Client: An exposed tryptophan on a helix marks this site on a flavin reductase family protein from Eubacteriales.

The target is: MFKEINPTEIKDNVFKLISEEWMLISAGDQNKYNMMTASWGFMGEIWGKKCAVAVIRPQRYTLEFVNSHDYFALSFYGSRKDIHRICGSKSGRDVDKTAETGLIPIFDCGTVYFEQARLVIICRKLYVQRLEENCFIDKSCLNWYNDKDYHYMFIGEIEKVLVKDDQ

The starting 84-residue minibinder is: GLTKAQEKLVEQSERELEEFEGSPEELEIAVNEVMLHLWQAQDEDTDSDALDEFDEELLEMLESGASAQEVLDAVRRFAARQRQ

Here is the predicted structure of the unmutated complex.
């Protein structure tokens, strides 16, 4: 069962949460949805709003779903490497990732997340910018983009934060 | 074969593992990051079976308490196989 909390009540260290626990980025509706594993992102505040930032390479199937919906979700599953092996290594174009992971979708707030999550952050899109080569000040960061597949950066207002109320 | 991005990731992981002084838990975190980024850097021509086999090898090694040196040796074997 999930209960709603304010964004300021998130107690997790953001660096451990994103870069060590990892997350699923998901978007879609009951007709069609998708998700992918991500280990990069941000949480913070801009424009007077509590925000999260998702970054998505142009070849990821999930990009189509984030582009076509007003909302996306970021969700966290503890140390469930099994989920991330599937959702990080395979495309939903080729594989039914829901069936392979056993994740149970919940459709809420114009997006999707999964029952197995311990923390869900539901975001309303505010801004998108594809990273541009000429904007990199530290050129060593371009080593991640040898194939010129610069990420799209989506900034979303955090509209709902859900935590598992399991004891 | 590896993509250019994957080759850079392998080289970076080799350097980090050569100097690794962390705990077994920190080693697992580092290995998980390498695999995620190798998956994310794959393209339509990538041998995904080879990546899956490599991931399974690393998982078994970590479950058995493998050292950073043993992981480094596995990364080097994987890289050599990809170069033919």
């Amino acid at each position: 069962m999930f209960k709603e909390i304010n964004p300021t009540e998130i107690k997790d260290n953001v660096f451990k949460l994103i870069s060590e626990e990892w997350m699923l980025i998901s978007a879609g509706d009951q007709n069609k949805y998708n998700m992918m594993t991500a280990s990069w992102g941000f949480m913070g505040e801009i424009w007077g709003k509590k925000c999260a930032v998702a970054v998505i390479r142009p070849q990821r199937y999930t990009l189509e779903f984030v582009n076509s919906h007003d909302y996306f979700a970021l969700s966290f599953y503890g140390s469930r490497k099994d989920i991330h092996r599937i959702c990080g290594s395979k495309s939903g174009r080729d594989v039914d990732k829901t069936a392979e992971t056993g994740l149970i979708p919940i459709f809420d707030c114009g997006t999707v997340y999964f029952e197995q999550a311990r923390l869900v952050i539901i975001c309303r899109k505010l801004y998108v910018q594809r990273l541009e080569e000429n904007c990199f000040i530290d050129k060593s960061c371009l080593n991640w983009y040898n194939d010129k597949d610069y990420h799209y950066m989506f900034i979303g207002e955090i509209e709902k934060v859900l935590v598992k109320d399991d004891q | 074969g590896l993509t250019k991005a994957q080759e850079k990731l392998v080289e970076q992981s080799e350097r980090e593992l050569e100097e690794f002084e962390g705990s077994p838990e920190e080693l697992e975190i580092a290995v998980n990051e390498v695999m995620l980024h190798l998956w994310q850097a794959q393209d339509e021509d990538t041998d995904s079976d080879a990546l899956d086999e490599f991931d399974e090898e690393l998982l078994e090694m970590l479950e058995s308490g493998a050292s950073a040196q043993e992981v480094l040796d596995a990364v080097r074997r994987f890289a050599a196989r990809q170069r033919q």

Consultant: All structures and binding outcomes here are computed, not measured. Replaced residues belong to the binder, and their contact partners to the target.

Client: L59, on helix 3, grazes the target's R85. Is the L59F mutant predicted to be a stronger binder than the start, or a weaker one?

Consultant: Neither; it ranks about equally, so the start remains the incumbent. F59 finds no lasting contact, suggesting a peripheral position.

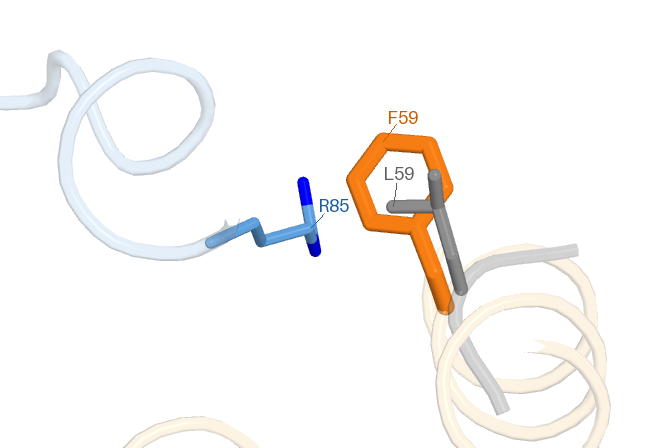
L59F beside target R85, with the old side chain gray, the new one orange and target residues blue. These views use one predicted model apiece and draw its polar contacts as dashes; some don't hold up in repeat predictions, and the text doesn't count them.

Client: W39, on helix 2, rests against R85 and S89. Is W39F neutral for binding?

Consultant: No, it's predicted to be detrimental, so W39 stays. The mutant cannot be placed reliably; perhaps the smaller ring covers too little of this surface.

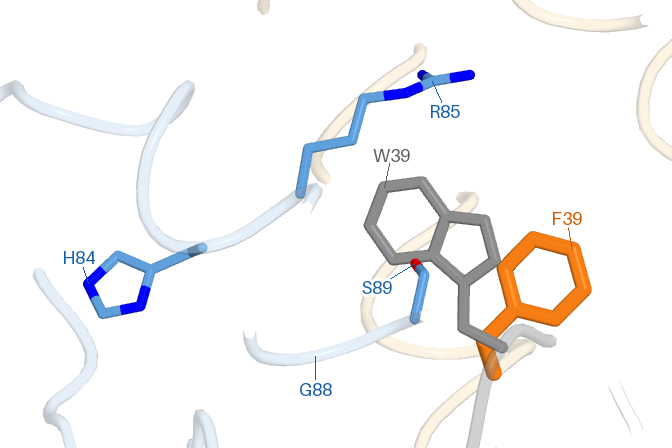
W39F with target R85, G88 and S89.

Client: E33, on helix 2, brushes S19, W22 and S39. After E33R, does the binder bind more or less avidly?

Consultant: More avidly, by prediction, making this the incumbent. R33 lightly touches S19, E20 and W22. The binder's Q40 backbone gains a hydrogen bond to R60, while its H37 leaves W40. A positive charge probably suits the nearby acidic E20.

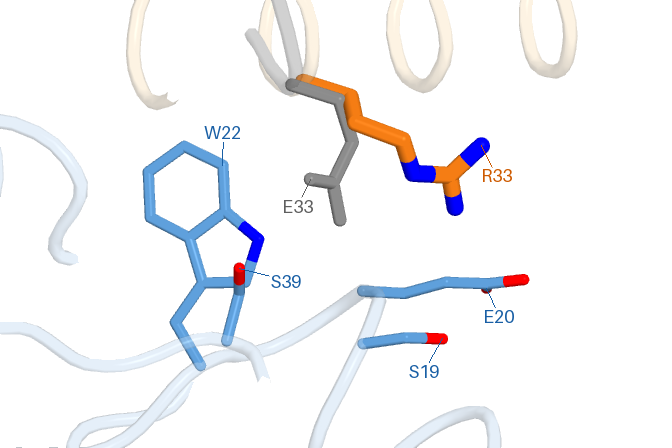
E33R with target S19, E20, W22 and S39.

Client: H37, on helix 2, lies against W144, that exposed tryptophan, and loop residue Q42 hydrogen-bonds to the S89 backbone. Do H37V and Q42G together make a stronger or weaker binder?

Consultant: A far weaker one in the predictions, so neither is kept. No dependable bound structure emerges, and this pair alone cannot apportion blame.

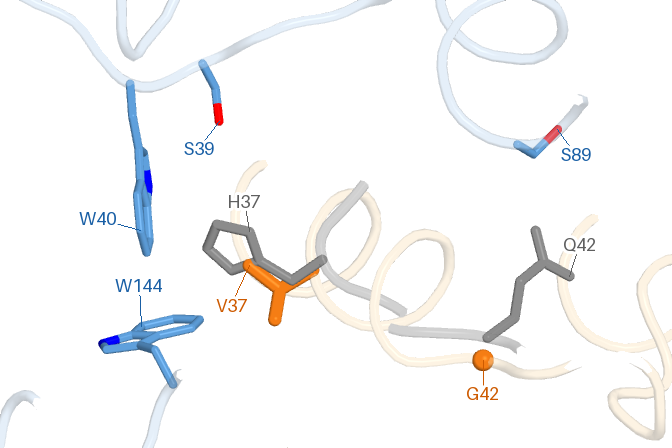
H37V and Q42G with target W40, S89 and W144.

Client: K8, on helix 1, touches and hydrogen-bonds to N146; N32, on helix 2, meets W22. Is K8Y with N32F neutral?

Consultant: No, it's predicted to be highly beneficial, and both carry forward. Y8 lies against N143 and W144, and F32 against W22 and K81. The binder's T3 and K4 gain hydrogen bonds to N146, although L9's packing and Q42's bond go. Aromatic rings plausibly bury the target's tryptophans better, but neither replacement earns separate credit.

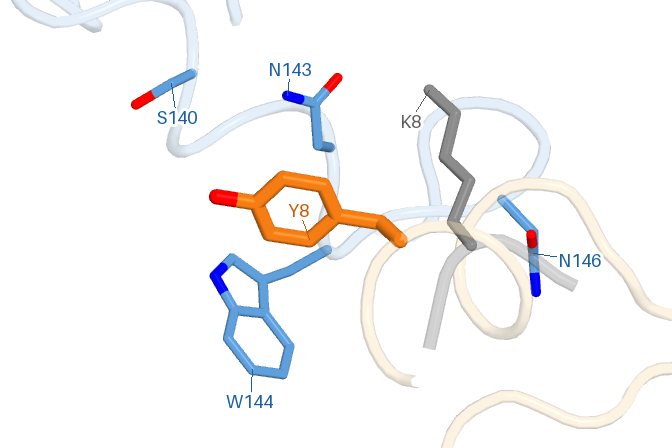
K8Y with target N143, W144 and N146.

Client: T3Y alters that loop threonine bonded to N146, and F32M the ring against W22 and K81. With both, is binding more or less avid?

Consultant: Much less avid, as modelled, so the incumbent stands. Y3 has no stable partner, and the binder's A5 loses its hold on W144, Y145 and N146. M32 keeps its neighbours and adds R85. Disruption around N146 may be responsible, though losing the ring could matter too.

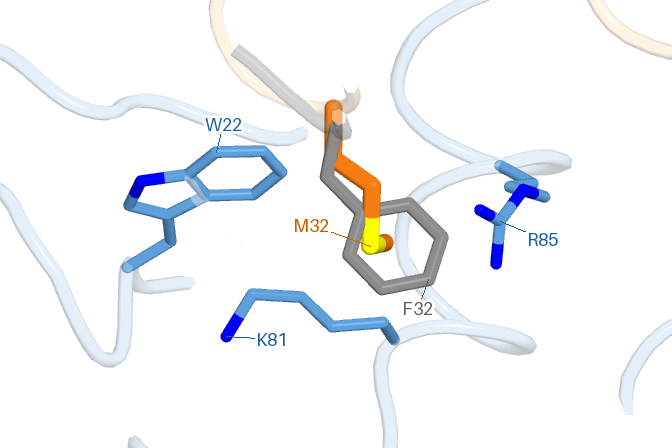
F32M with target W22, K81 and R85.

Client: R33 skims S19, E20 and W22, while Q40, also on helix 2, hydrogen-bonds to T37's backbone and to R60. Is the R33K, Q40E mutant stronger or weaker?

Consultant: Weaker by prediction, and it is set aside. K33 no longer reaches E20, and E40 forms salt bridges with R57 and R60. Those may not repay the lost hydrogen bonds and the cost of stripping water from a charge, but the replacements aren't separated.

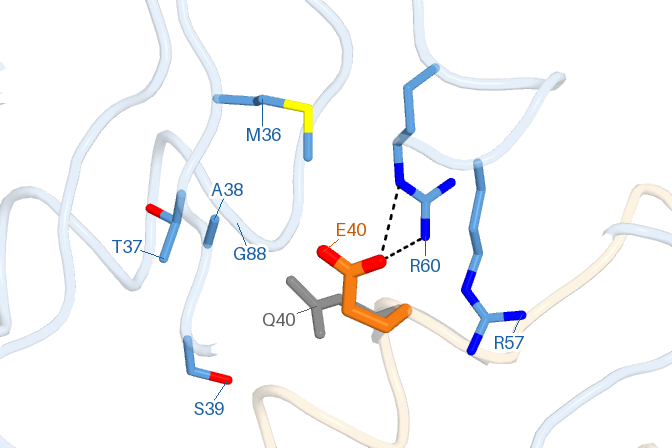
Q40E with target T37, R57 and R60.

Client: L9, on helix 1, now only grazes W144. Is L9A a neutral change?

Consultant: No, its computed effect is beneficial, and it joins the incumbent. A9 also just grazes W144, but the binder's Q12 now settles on that ring and F32 reaches R85, while Q40 loses its T37 bond. Less bulk may let neighbours seat better.

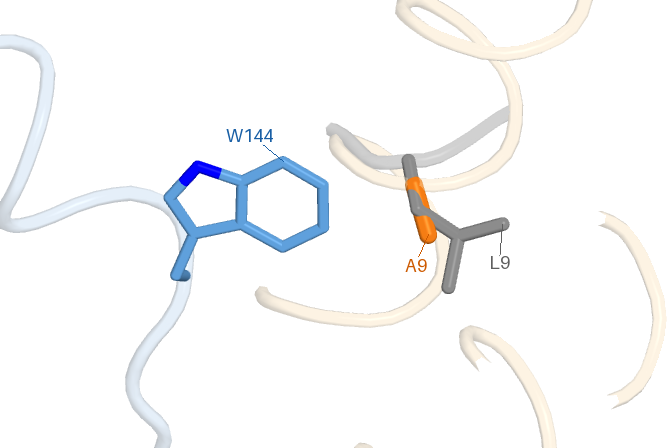
L9A with target W144.

Client: A5, on helix 1, nestles against W144 and Y145, its backbone bonded to N146. After A5Q, is binding more or less avid?

Consultant: Less avid, the predictions suggest, so A5 stays. Q5 keeps W144 and hydrogen-bonds to R57, but binder positions 3 to 5 lose their bonds to N146. The longer side chain probably displaces this end of the helix.

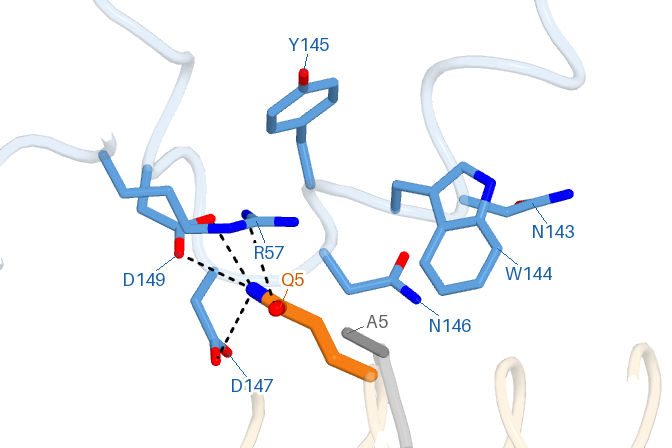
A5Q with target R57, W144, Y145 and N146.

Client: L36, on helix 2, sits against W22 and T37. Which describes the L36Y mutant, stronger or weaker?

Consultant: Weaker, as computed, so leucine remains. Y36 keeps both partners, adds G88 and hydrogen-bonds to T37's backbone, while the binder's E56 loses its salt bridge with R85. The local gains don't explain the decline.

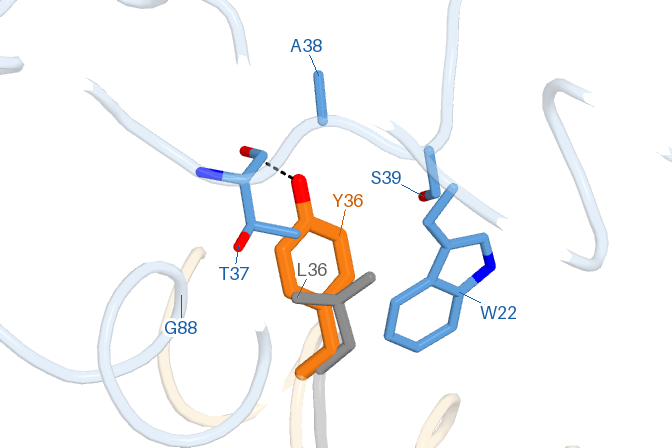
L36Y with target W22, T37 and G88.

Client: R33 now hydrogen-bonds to the S19 backbone, and L36 still meets W22 and T37. Is R33E with L36V neutral?

Consultant: No, it's predicted to be severely detrimental, and both are dropped. E33 merely brushes W22, and V36 loses T37. Glutamate has already ranked below arginine here, and valine's shorter reach may add to the damage.

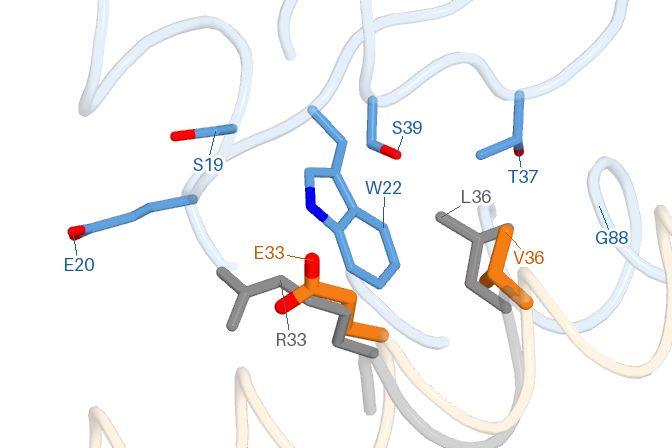
L36V and R33E with target S19, E20, W22 and T37.

Client: A5Y puts a ring where alanine meets W144, Y145 and N146. Does this mutant bind more or less avidly?

Consultant: Far less avidly, by prediction; the incumbent holds. Y5 engages R57 and retains W144 and the N146 bond, but loses Y145, while the binder's W39 slips off G88. As with glutamine, the space seems too tight.

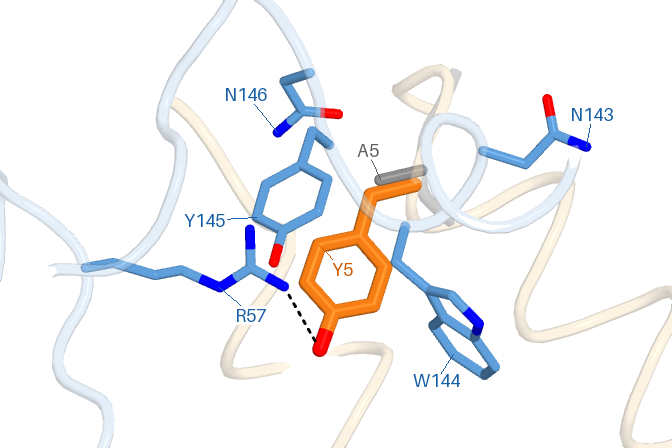
A5Y with target R57, W144, Y145 and N146.

Client: H37 leans on W144. Does H37L give a stronger binder than the incumbent, or a weaker one?

Consultant: Neither; expected binding is about the same, and H37 stays. L37 also contacts W144, so histidine's polar atoms appear dispensable.

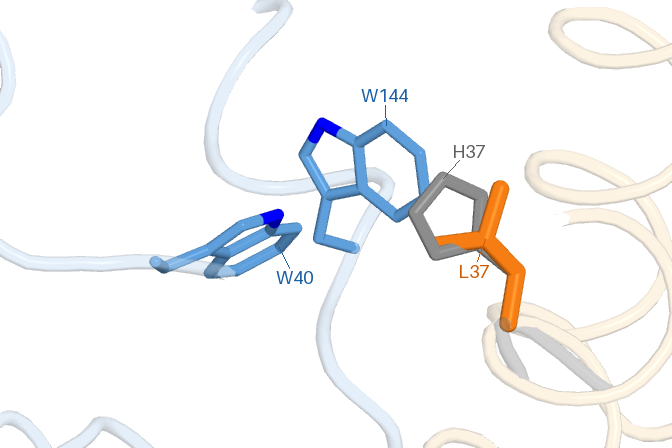
H37L with target W40 and W144.

Client: And is H37V alone neutral, at that same contact with W144?

Consultant: No, it's predicted to be very detrimental, and is not kept. V37 still touches W144, although the binder's E56 loses its bridge to R85. The contacts explain little; valine, short and branched near the backbone, may fit poorly or unsettle the helix.

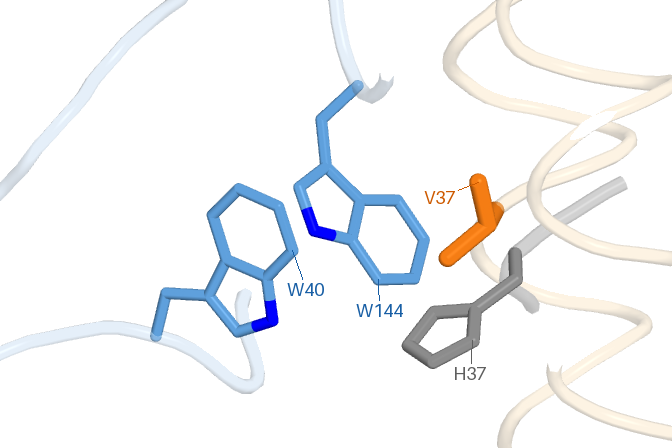
H37V with target W40 and W144.

Client: L36D puts an acid where leucine meets W22 and T37. Is binding more or less avid?

Consultant: Far less avid, as modelled, so L36 is retained. D36 keeps W22 and hydrogen-bonds to S39 but loses T37. A charge is probably costly to bury beside a tryptophan ring.

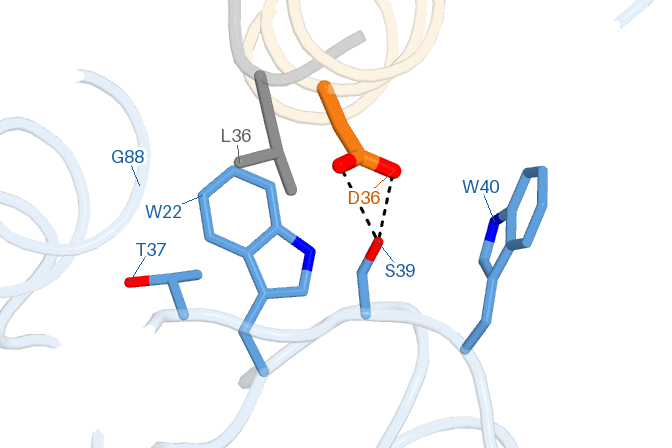
L36D with target W22, T37 and S39.

Client: Which design is best overall?

Consultant: The one carrying K8Y, L9A, N32F and E33R, predicted to bind far better than the start, with a confidently modelled interface.

Its sequence is: GLTKAQEYAVEQSERELEEFEGSPEELEIAVFRVMLHLWQAQDEDTDSDALDEFDEELLEMLESGASAQEVLDAVRRFAARQRQ

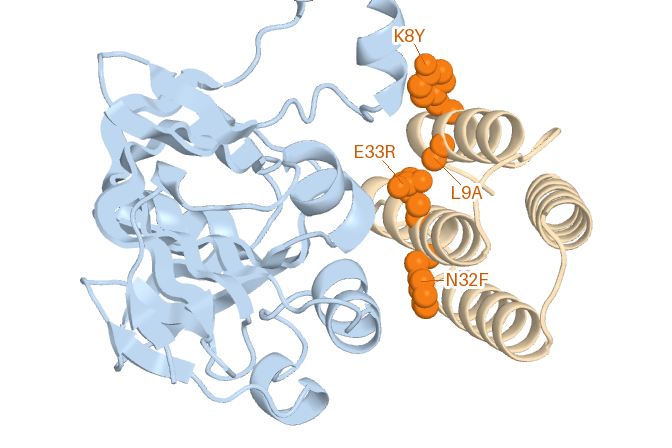
The final complex, target pale blue and binder pale orange, with side chains that differ from the start as orange spheres.

Client: What does this target want from a binder?

Consultant: Around the target's W144, the predictions favor alanine at binder positions 5 and 9, histidine or leucine at 37, and an N-terminal segment that hydrogen-bonds to N146. They favor aromatic Y8 and F32, judged only together, against W144 and W22 respectively. They also prefer leucine at 36 against W22 and T37, arginine at 33 near S19 and E20, and tryptophan at 39 across R85, G88 and S89. The binder's acidic D55 and E56 pair with R85, though neither is varied.

They disfavor bulk at 5, valine at 37, a smaller ring at 39, and tyrosine or aspartate at 36. An added hydrogen bond or salt bridge is no guarantee: several mutants gain one and are still predicted to bind more weakly.